The difficulty with this site was its mix of surfaces. The target, a MafI family immunity protein from Deinococcus, presents helices crowded with acidic side chains, and among them lie a tryptophan and a few small or greasy residues. A binder therefore needed positive charge and hydrogen bonds for the acids and nonpolar surface for the rest, all on the same pair of helices. The effects on binding described here were never measured: structures and outcomes alike were computed, each outcome being a judgment from how a structure prediction model rated the interface.

Target sequence: MNPTEQIRALADSVDGRGQALGSGSARELVDDWLDNGEPELALEHLADAIVEDDVLISPEDFDLFEAIALELGNSERVISAYLQSLVD

Starting binder sequence: DALREDLREALELKRRGLGVVERTGSEKTKRNYQSHIRLTAKRMAREYGIDPEKLEEVFRELAEKGAFPRNEEEFREVYREVLRARREYQQ

In silico complex, binder last:
Amino acid sequence: MNPTEQIRALADSVDGRGQALGSGSARELVDDWLDNGEPELALEHLADAIVEDDVLISPEDFDLFEAIALELGNSERVISAYLQSLVD
Amino acid sequence: DALREDLREALELKRRGLGVVERTGSEKTKRNYQSHIRLTAKRMAREYGIDPEKLEEVFRELAEKGAFPRNEEEFREVYREVLRARREYQQ
């Protein structure tokens, strides 16, 4: 599964927990960047939105964030102690 | 310096995002990009003790003018502005 498909699946999982992002759904947020070939933007924007709105994520979601960020090379911008603190 | 490197990467990513806005001509993409600028500024302001409104203004002005740095000298000018904003906020 490529990073684009993984980010869509991650966004769907985040949305599936029924919490509101200030900008709307996680899927809508990432699709805009993904449709234009920018998975790094998508992942970073999603992580920042989660942190800003204090959205709780599953341990499985956090594992996906880590795996995708490792693949894209942007772990330092995506993975933070604050994001980890939102794991429920 | 963690701020310097985080800023360098953030500016590069924001330049790429502006490119998407320009290529697509999409108002939805433009709003999404403006939201991401705000969120990046808030994250970095929180992490490094910078006035979030001033940091957002730095990014927004660069985007409006299409003036993201293209070399080390231009980057240093932005970095000095960000350091000034941090210094003033921490007074």

In the starting model, helix 1 of the binder laid Val20 against target Trp33 and Leu13 against target Leu41, with Arg16 paired to target Glu38 and Glu40. On helix 2, Thr29 and Asn32 hydrogen-bonded to target Asp32, Tyr33 lay on target Trp33, and Leu39 sat by target Ala49. Lys42, Arg43 and Arg46 met target acids further along. This was the first working design.

## Trial 1: Thr24→Phe and Tyr33→Phe

As a result of Thr24→Phe with Tyr33→Phe, predicted affinity toward the target was lost, by a large margin, and the working design stayed as it was. Thr24, near the end of helix 1, had only grazed target Asn36; Phe24 pressed against it. On helix 2, Phe33 still lay on target Trp33, as Tyr33 had, but without the hydroxyl. Nearby, Thr29 no longer touched target Asp32. A large nonpolar ring beside polar Asn36 was probably a poor match, though the pair was never separated.

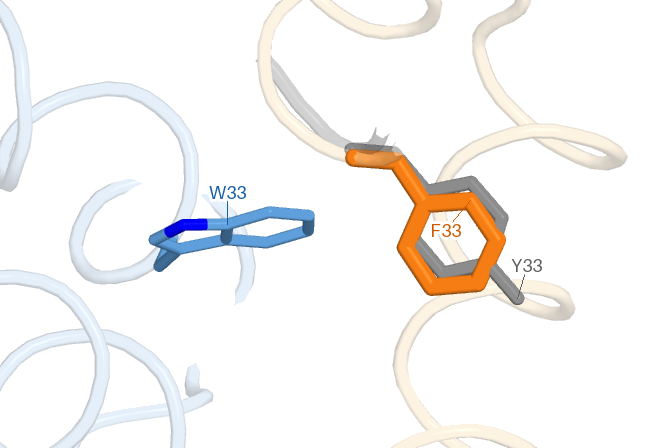
Close-up of Tyr33→Phe beside target Trp33, with the old side chain in gray, the new one in orange and the target in blue. Only one of the repeated predictions is pictured each time, with dashes for its possible hydrogen bonds; the discussion ignores those that don't recur across predictions.

## Trial 2: Val20→Leu and Asn32→Gln

Modeling suggested that, upon Val20→Leu and Asn32→Gln, the binder lost much of its affinity for the target, so neither mutation was kept. Leu20 on helix 1 still covered target Trp33 and Asn36 but no longer reached Glu38, and Arg16 lost its packing there too. On helix 2, Asn32 had hydrogen-bonded to target Asp32. The longer Gln32 instead bonded to the backbone of target Glu28 and leaned on Trp33 and His45. Losing the polar partnership with Asp32 may have hurt, but the effect of Leu20 could not be told apart from it.

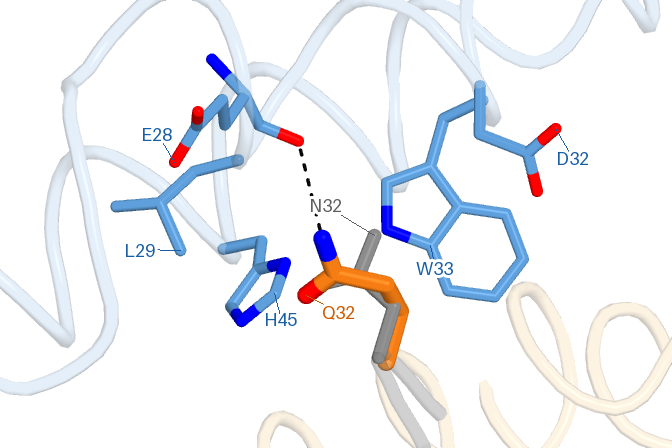
Close-up of Asn32→Gln with target Glu28, Leu29, Asp32, Trp33 and His45.

## Trial 3: Thr29→Asn and Arg46→Val

Per the model, binding after Thr29→Asn and Arg46→Val, set against the working design, moved sharply downward; the earlier residues remained. At the start of helix 2, Asn29 kept the hydrogen bond to target Asp32 but gave up the contact with Trp33 that Thr29 had made. Further along, Arg46 had formed a salt bridge with target Glu52, and Val46 found no lasting partner. Arg43 also lost its salt bridge with target Asp48. A neutral side chain could not replace Arg46's charge pairing, which is a likely part of the loss, though Asn29 may have contributed.

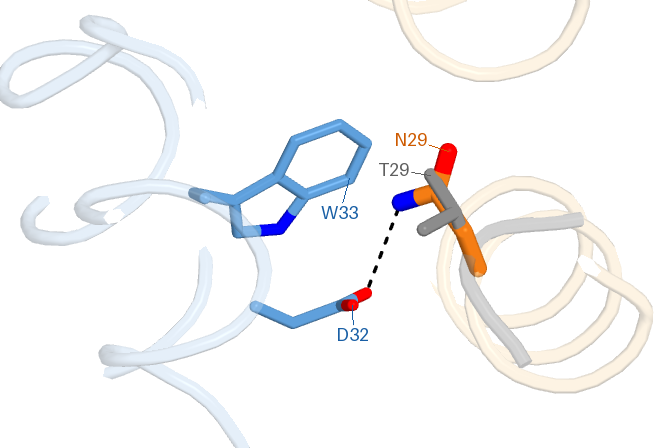
Close-up of Thr29→Asn with target Asp32 and Trp33.

## Trial 4: Gly17→Val

What Gly17→Val produced, where the target was concerned, was much weaker predicted binding, and Gly17 was retained. This position lies in the middle of helix 1, close to target Trp33 and Leu41. Val17 made fuller contact with both, yet Glu9 lost its packing on target Arg77, and Leu13 came away from Leu41 and Glu44. The likeliest reading is that there was no room for the added bulk, so that new contact at one point cost contact along the rest of the helix.

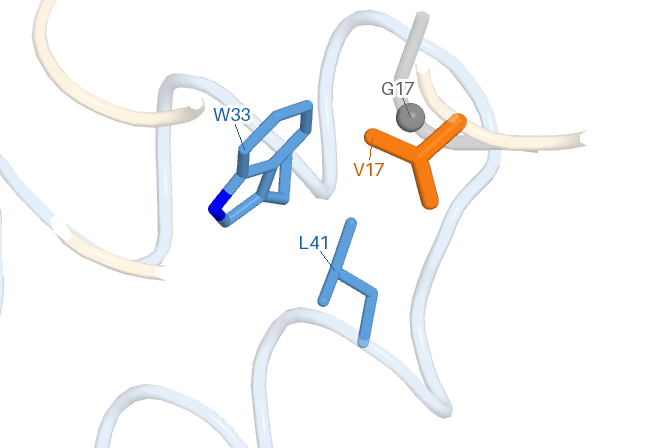
Close-up of Gly17→Val with target Trp33 and Leu41.

## Trial 5: Glu9→Gly

The thing to know about Glu9→Gly is that it strengthened the predicted interaction with the target, and Gly9 entered the working design. Glu9, near the start of helix 1, had paired its negative charge with target Arg77. Gly9 has no side chain to do so and only brushed that residue. Elsewhere, Leu13 gained contact with target Glu40, and Arg43 came to rest against Arg77. On paper a salt bridge was given up, and the contacts do not clearly explain the gain.

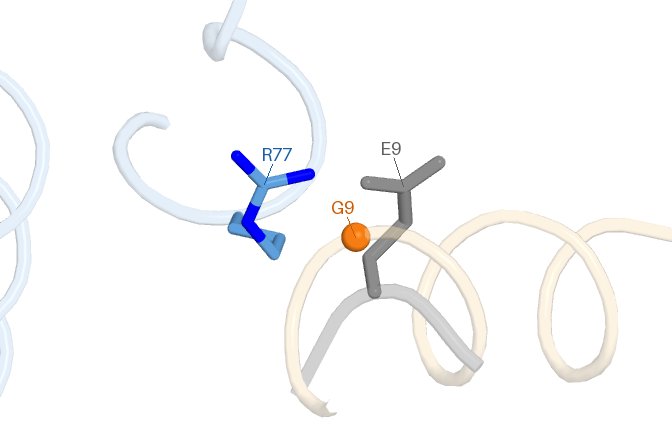
Close-up of Glu9→Gly beside target Arg77.

## Trial 6: Ala10→Ser and His36→Phe

As a result of Ala10→Ser together with His36→Phe, predicted affinity toward the target was gained, and both mutations were carried forward. Residue 10, on helix 1, stayed at the fringe near target Arg77 before and after. Residue 36, in the middle of helix 2, touched target Leu41, Glu44 and His45 in either form. The neighbors were the same, but the ring was now nonpolar, which may suit Leu41 better. Ser10 was not tested alone, so the credit remains shared.

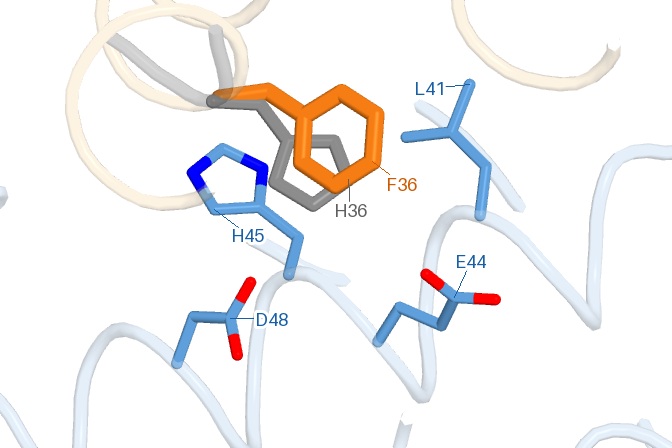
Close-up of His36→Phe with target Leu41, Glu44, His45 and Asp48.

## Trial 7: Leu13→Met

Modeling suggested that, upon Leu13→Met, the binder roughly retained its affinity for the target; Leu13 stayed in the working design. Leu13, on the face of helix 1, lay against target Glu40 and Glu44. Met13 touched those and Leu41 as well, while Thr40 on helix 2 picked up a hydrogen bond to target Asp48. Both side chains are nonpolar and similar in size, which probably explains why the swap mattered so little.

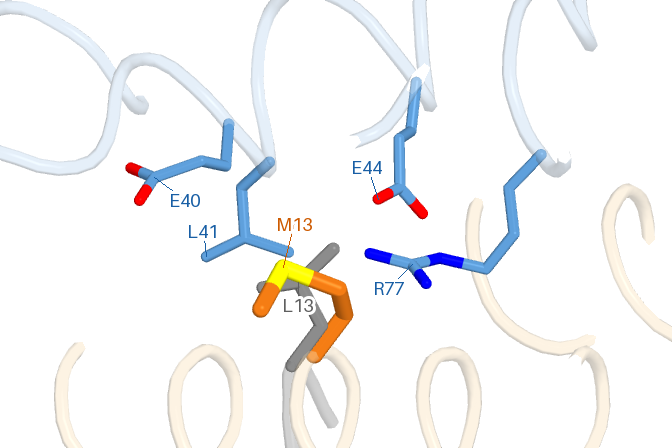
Close-up of Leu13→Met with target Glu40, Leu41, Glu44 and Arg77.

## Trial 8: Ser35→Val and Phe36→Leu

Per the model, binding after Ser35→Val and Phe36→Leu, relative to the working design, moved neither clearly up nor down, and the two mutations were set aside. On helix 2, Ser35 had hydrogen-bonded to target His45, which Val35 merely skimmed. Leu36 kept its contact with His45 but not those that Phe36 had made with Leu41 and Glu44. Arg43 also lost its salt bridge with target Asp48. So many lost contacts would suggest a decline, and the contacts do not explain why none was predicted.

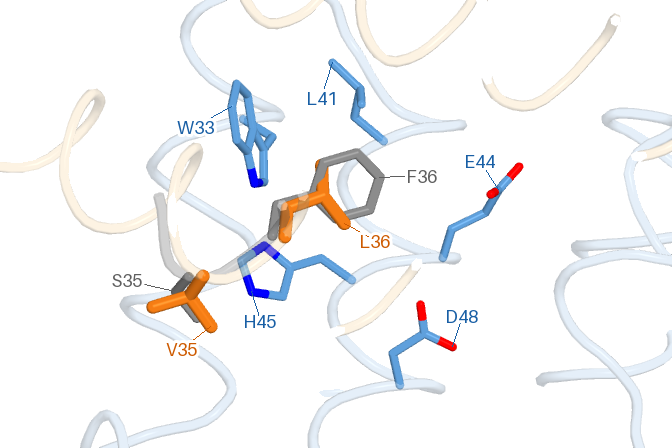
Close-up of Phe36→Leu and Ser35→Val with target Trp33, Leu41, Glu44, His45 and Asp48.

## Trial 9: Phe36→Ile and Arg43→Lys

What Phe36→Ile and Arg43→Lys produced, where the target was concerned, was weaker predicted binding, and the working design was unchanged. On helix 2, Ile36 kept only His45 of the target residues that Phe36 had covered. Lys43 held on to the salt bridge with target Asp48, added one with Glu44, and hydrogen-bonded to the backbone of Arg77. Since positive charge was preserved at 43, the smaller side chain at 36 is a reasonable suspect, but the pair was not split.

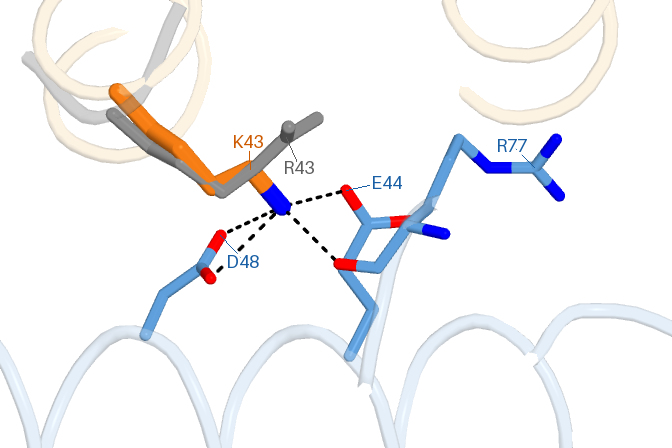
Close-up of Arg43→Lys with target Glu44, Asp48 and Arg77.

## Trial 10: Arg16→Ser, Arg23→Phe, Phe36→Ile and Leu39→Phe

The thing to know about the set Arg16→Ser, Arg23→Phe, Phe36→Ile and Leu39→Phe is that it greatly weakened the predicted interaction with the target, so all four were dropped. Before, Arg16 on helix 1 had paired with target Glu38 and Glu40, Arg23 had sat near Asn36, and on helix 2 Phe36 and Leu39 had covered Leu41 and Ala49. The model no longer placed the binder reliably, so the new contacts cannot be read. Removing Arg16's charge opposite two acids plausibly contributed.

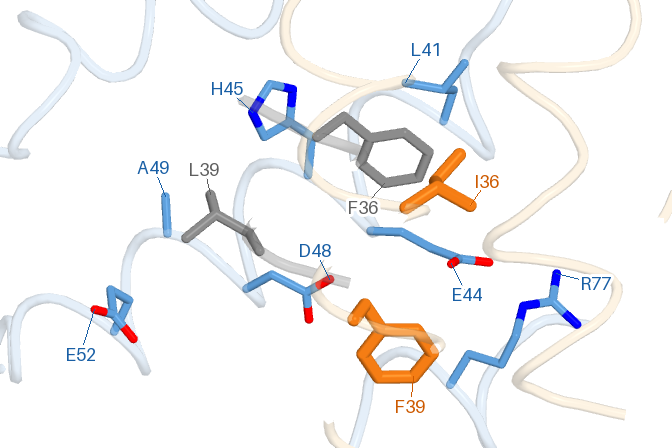
Close-up of Leu39→Phe and Phe36→Ile, laid onto the earlier design's pose, with target Leu41, Glu44, His45, Asp48, Ala49, Glu52 and Arg77.

## Trial 11: Gly9→Val, Asn32→Val, Phe36→Ile and Arg46→Asn

As a result of Gly9→Val, Asn32→Val, Phe36→Ile and Arg46→Asn combined, predicted affinity toward the target was lost, again by a large margin, and none was adopted. Gly9 had sat near target Arg77 on helix 1. On helix 2, Asn32 had bonded to target Asp32 and touched Trp33, Phe36 had covered Leu41, and Arg46 had rested on Tyr82. The placement of this variant was too uncertain to show what replaced those contacts. Val32 cannot make a side-chain hydrogen bond to Asp32, a probable part of the cost.

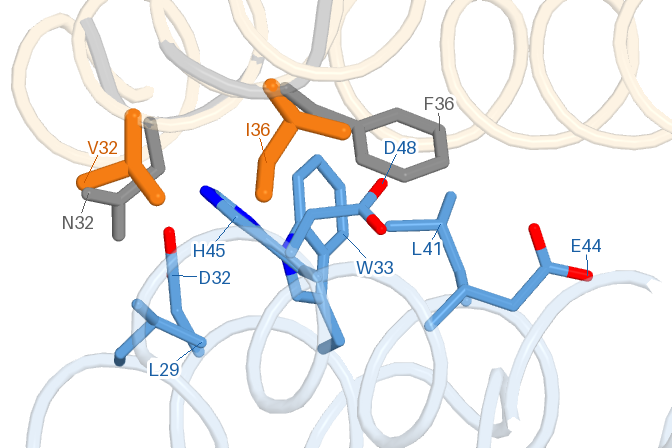
Close-up of Phe36→Ile and Asn32→Val, laid onto the earlier design's pose, with target Leu29, Asp32, Trp33, Leu41, Glu44, His45 and Asp48.

## Trial 12: Val20→Ile, Lys28→His, Ser35→Asp and Arg43→Ala

Modeling suggested that, upon Val20→Ile, Lys28→His, Ser35→Asp and Arg43→Ala, the binder gained affinity for the target, and all four joined the working design. Ile20 on helix 1 covered target Trp33 and Asn36 as Val20 had, and reached Glu38 too. On helix 2, His28 gained a hydrogen bond to target Asp32, and Asp35 kept the one to His45. Ala43 gave up Arg43's salt bridge with Asp48, while Arg38 formed one with Glu52. Ile20's extra nonpolar bulk may have helped, but no single mutation can be credited.

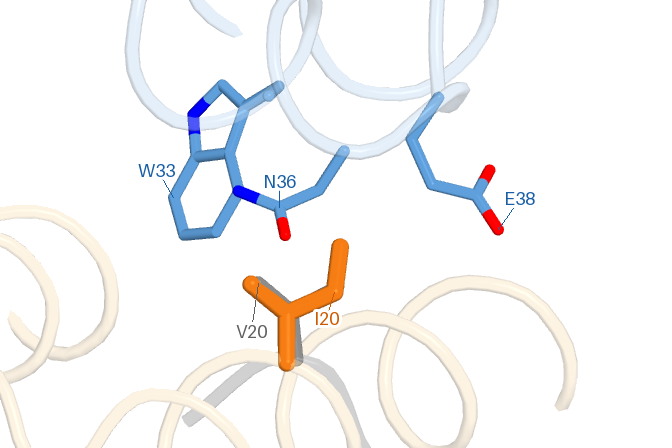
Close-up of Val20→Ile with target Trp33, Asn36 and Glu38.

## Trial 13: Leu39→Val and Lys42→Glu

Per the model, binding after Leu39→Val and Lys42→Glu, relative to the working design, moved far downward, and both were rejected. Leu39, on helix 2, had lain across target Asp48, Ala49 and Glu52, and Lys42 had formed a salt bridge with Glu52. The binder could not be placed with any certainty afterward. Glu42 would set a negative charge where a positive one had met Glu52, so repulsion is a likely factor, with the smaller Val39 a possible second.

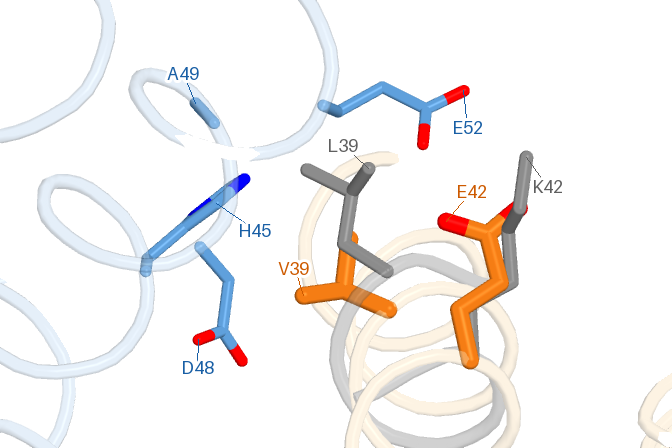
Close-up of Leu39→Val and Lys42→Glu, laid onto the earlier design's pose, with target His45, Asp48, Ala49 and Glu52.

## Trial 14: Leu13→Gln

What Leu13→Gln produced, where the target was concerned, was weaker predicted binding, and Leu13 was kept. On helix 1, Leu13 had rested on target Glu40 and Leu41. Gln13 stayed against Leu41 and gained a hydrogen bond to Glu38, but let go of Glu40. A polar amide is probably a poorer companion for Leu41 than a nonpolar chain, and the new hydrogen bond did not make up for it.

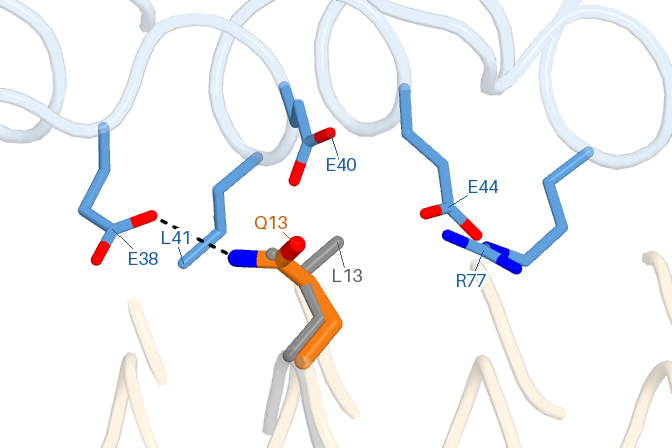
Close-up of Leu13→Gln with target Glu38, Glu40, Leu41, Glu44 and Arg77.

## Trial 15: Glu47→Lys

The thing to know about Glu47→Lys is that it left the predicted interaction with the target about as it was, and Glu47 stayed. This residue, toward the end of helix 2, had no lasting contact with the target. Lys47 hydrogen-bonded to the backbone of target Glu76. A lone polar contact at the edge probably added too little to register.

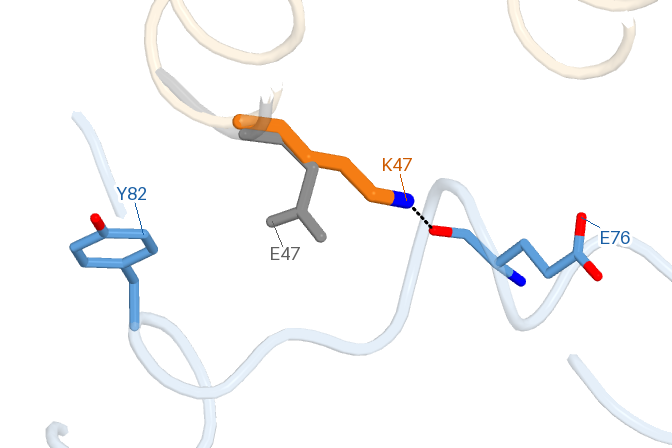
Close-up of Glu47→Lys with target Glu76 and Tyr82.

## Trial 16: Ile20→Ala, Tyr33→Val, Phe36→Thr and Glu47→Phe

As a result of Ile20→Ala, Tyr33→Val, Phe36→Thr and Glu47→Phe, predicted affinity toward the target was lost, once more heavily, and the working design stood. Ala20 on helix 1 let go of target Trp33 and Asn36. On helix 2, Val33 still touched Trp33, Thr36 only skimmed Trp33 and His45, and Phe47 found no steady partner. The shared loss of nonpolar bulk at 20 and 36 is the likeliest cause, though the set was not taken apart.

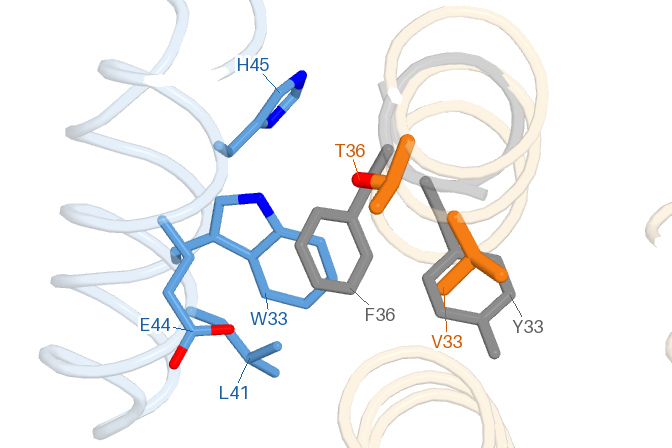
Close-up of Phe36→Thr and Tyr33→Val with target Trp33, Leu41, Glu44 and His45.

## The design at the end

The best design was the one from trial 12, carrying Gly9, Ser10, Ile20, His28, Asp35, Phe36 and Ala43. It was predicted to bind far better than the starting binder.

Final binder sequence: DALREDLRGSLELKRRGLGIVERTGSEHTKRNYQDFIRLTAKAMAREYGIDPEKLEEVFRELAEKGAFPRNEEEFREVYREVLRARREYQQ

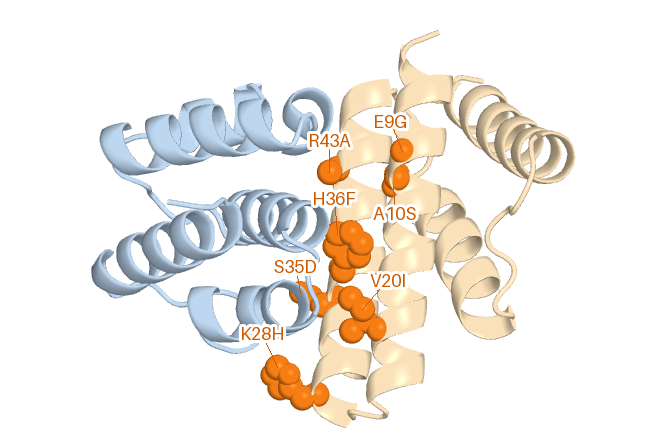
The whole final complex, target in pale blue and binder in pale orange, with the side chains that differ from the start as orange spheres.

## What this site wants from a binder

The predictions favor a nonpolar strip flanked by polar and positive groups. The clearest evidence is at 13, tested alone: Leu or Met served equally well beside target Leu41, and Gln did worse. Gly17, also tested alone, should stay small, and Gly9 was favored over Glu.

The other lessons come from combined mutations and are less certain. Position 20 seems to want a branched nonpolar chain, Val or Ile, against target Trp33. Position 36 seems to favor Phe; Leu was tolerated in one pair, while Ile and Thr appeared only in losing sets. Leu39 and Tyr33 are best left alone, as every set that changed them lost.

For the acids, Asn32 and Thr29 suit target Asp32, and Arg16, Lys42 and Arg46 are worth keeping near Glu38, Glu40, Glu52 and Tyr82. Positive charge is not needed everywhere, since Ala43 was part of a winning set. What to avoid is bulk at Gly17, a polar side chain at 13 and, probably, negative charge facing Glu52.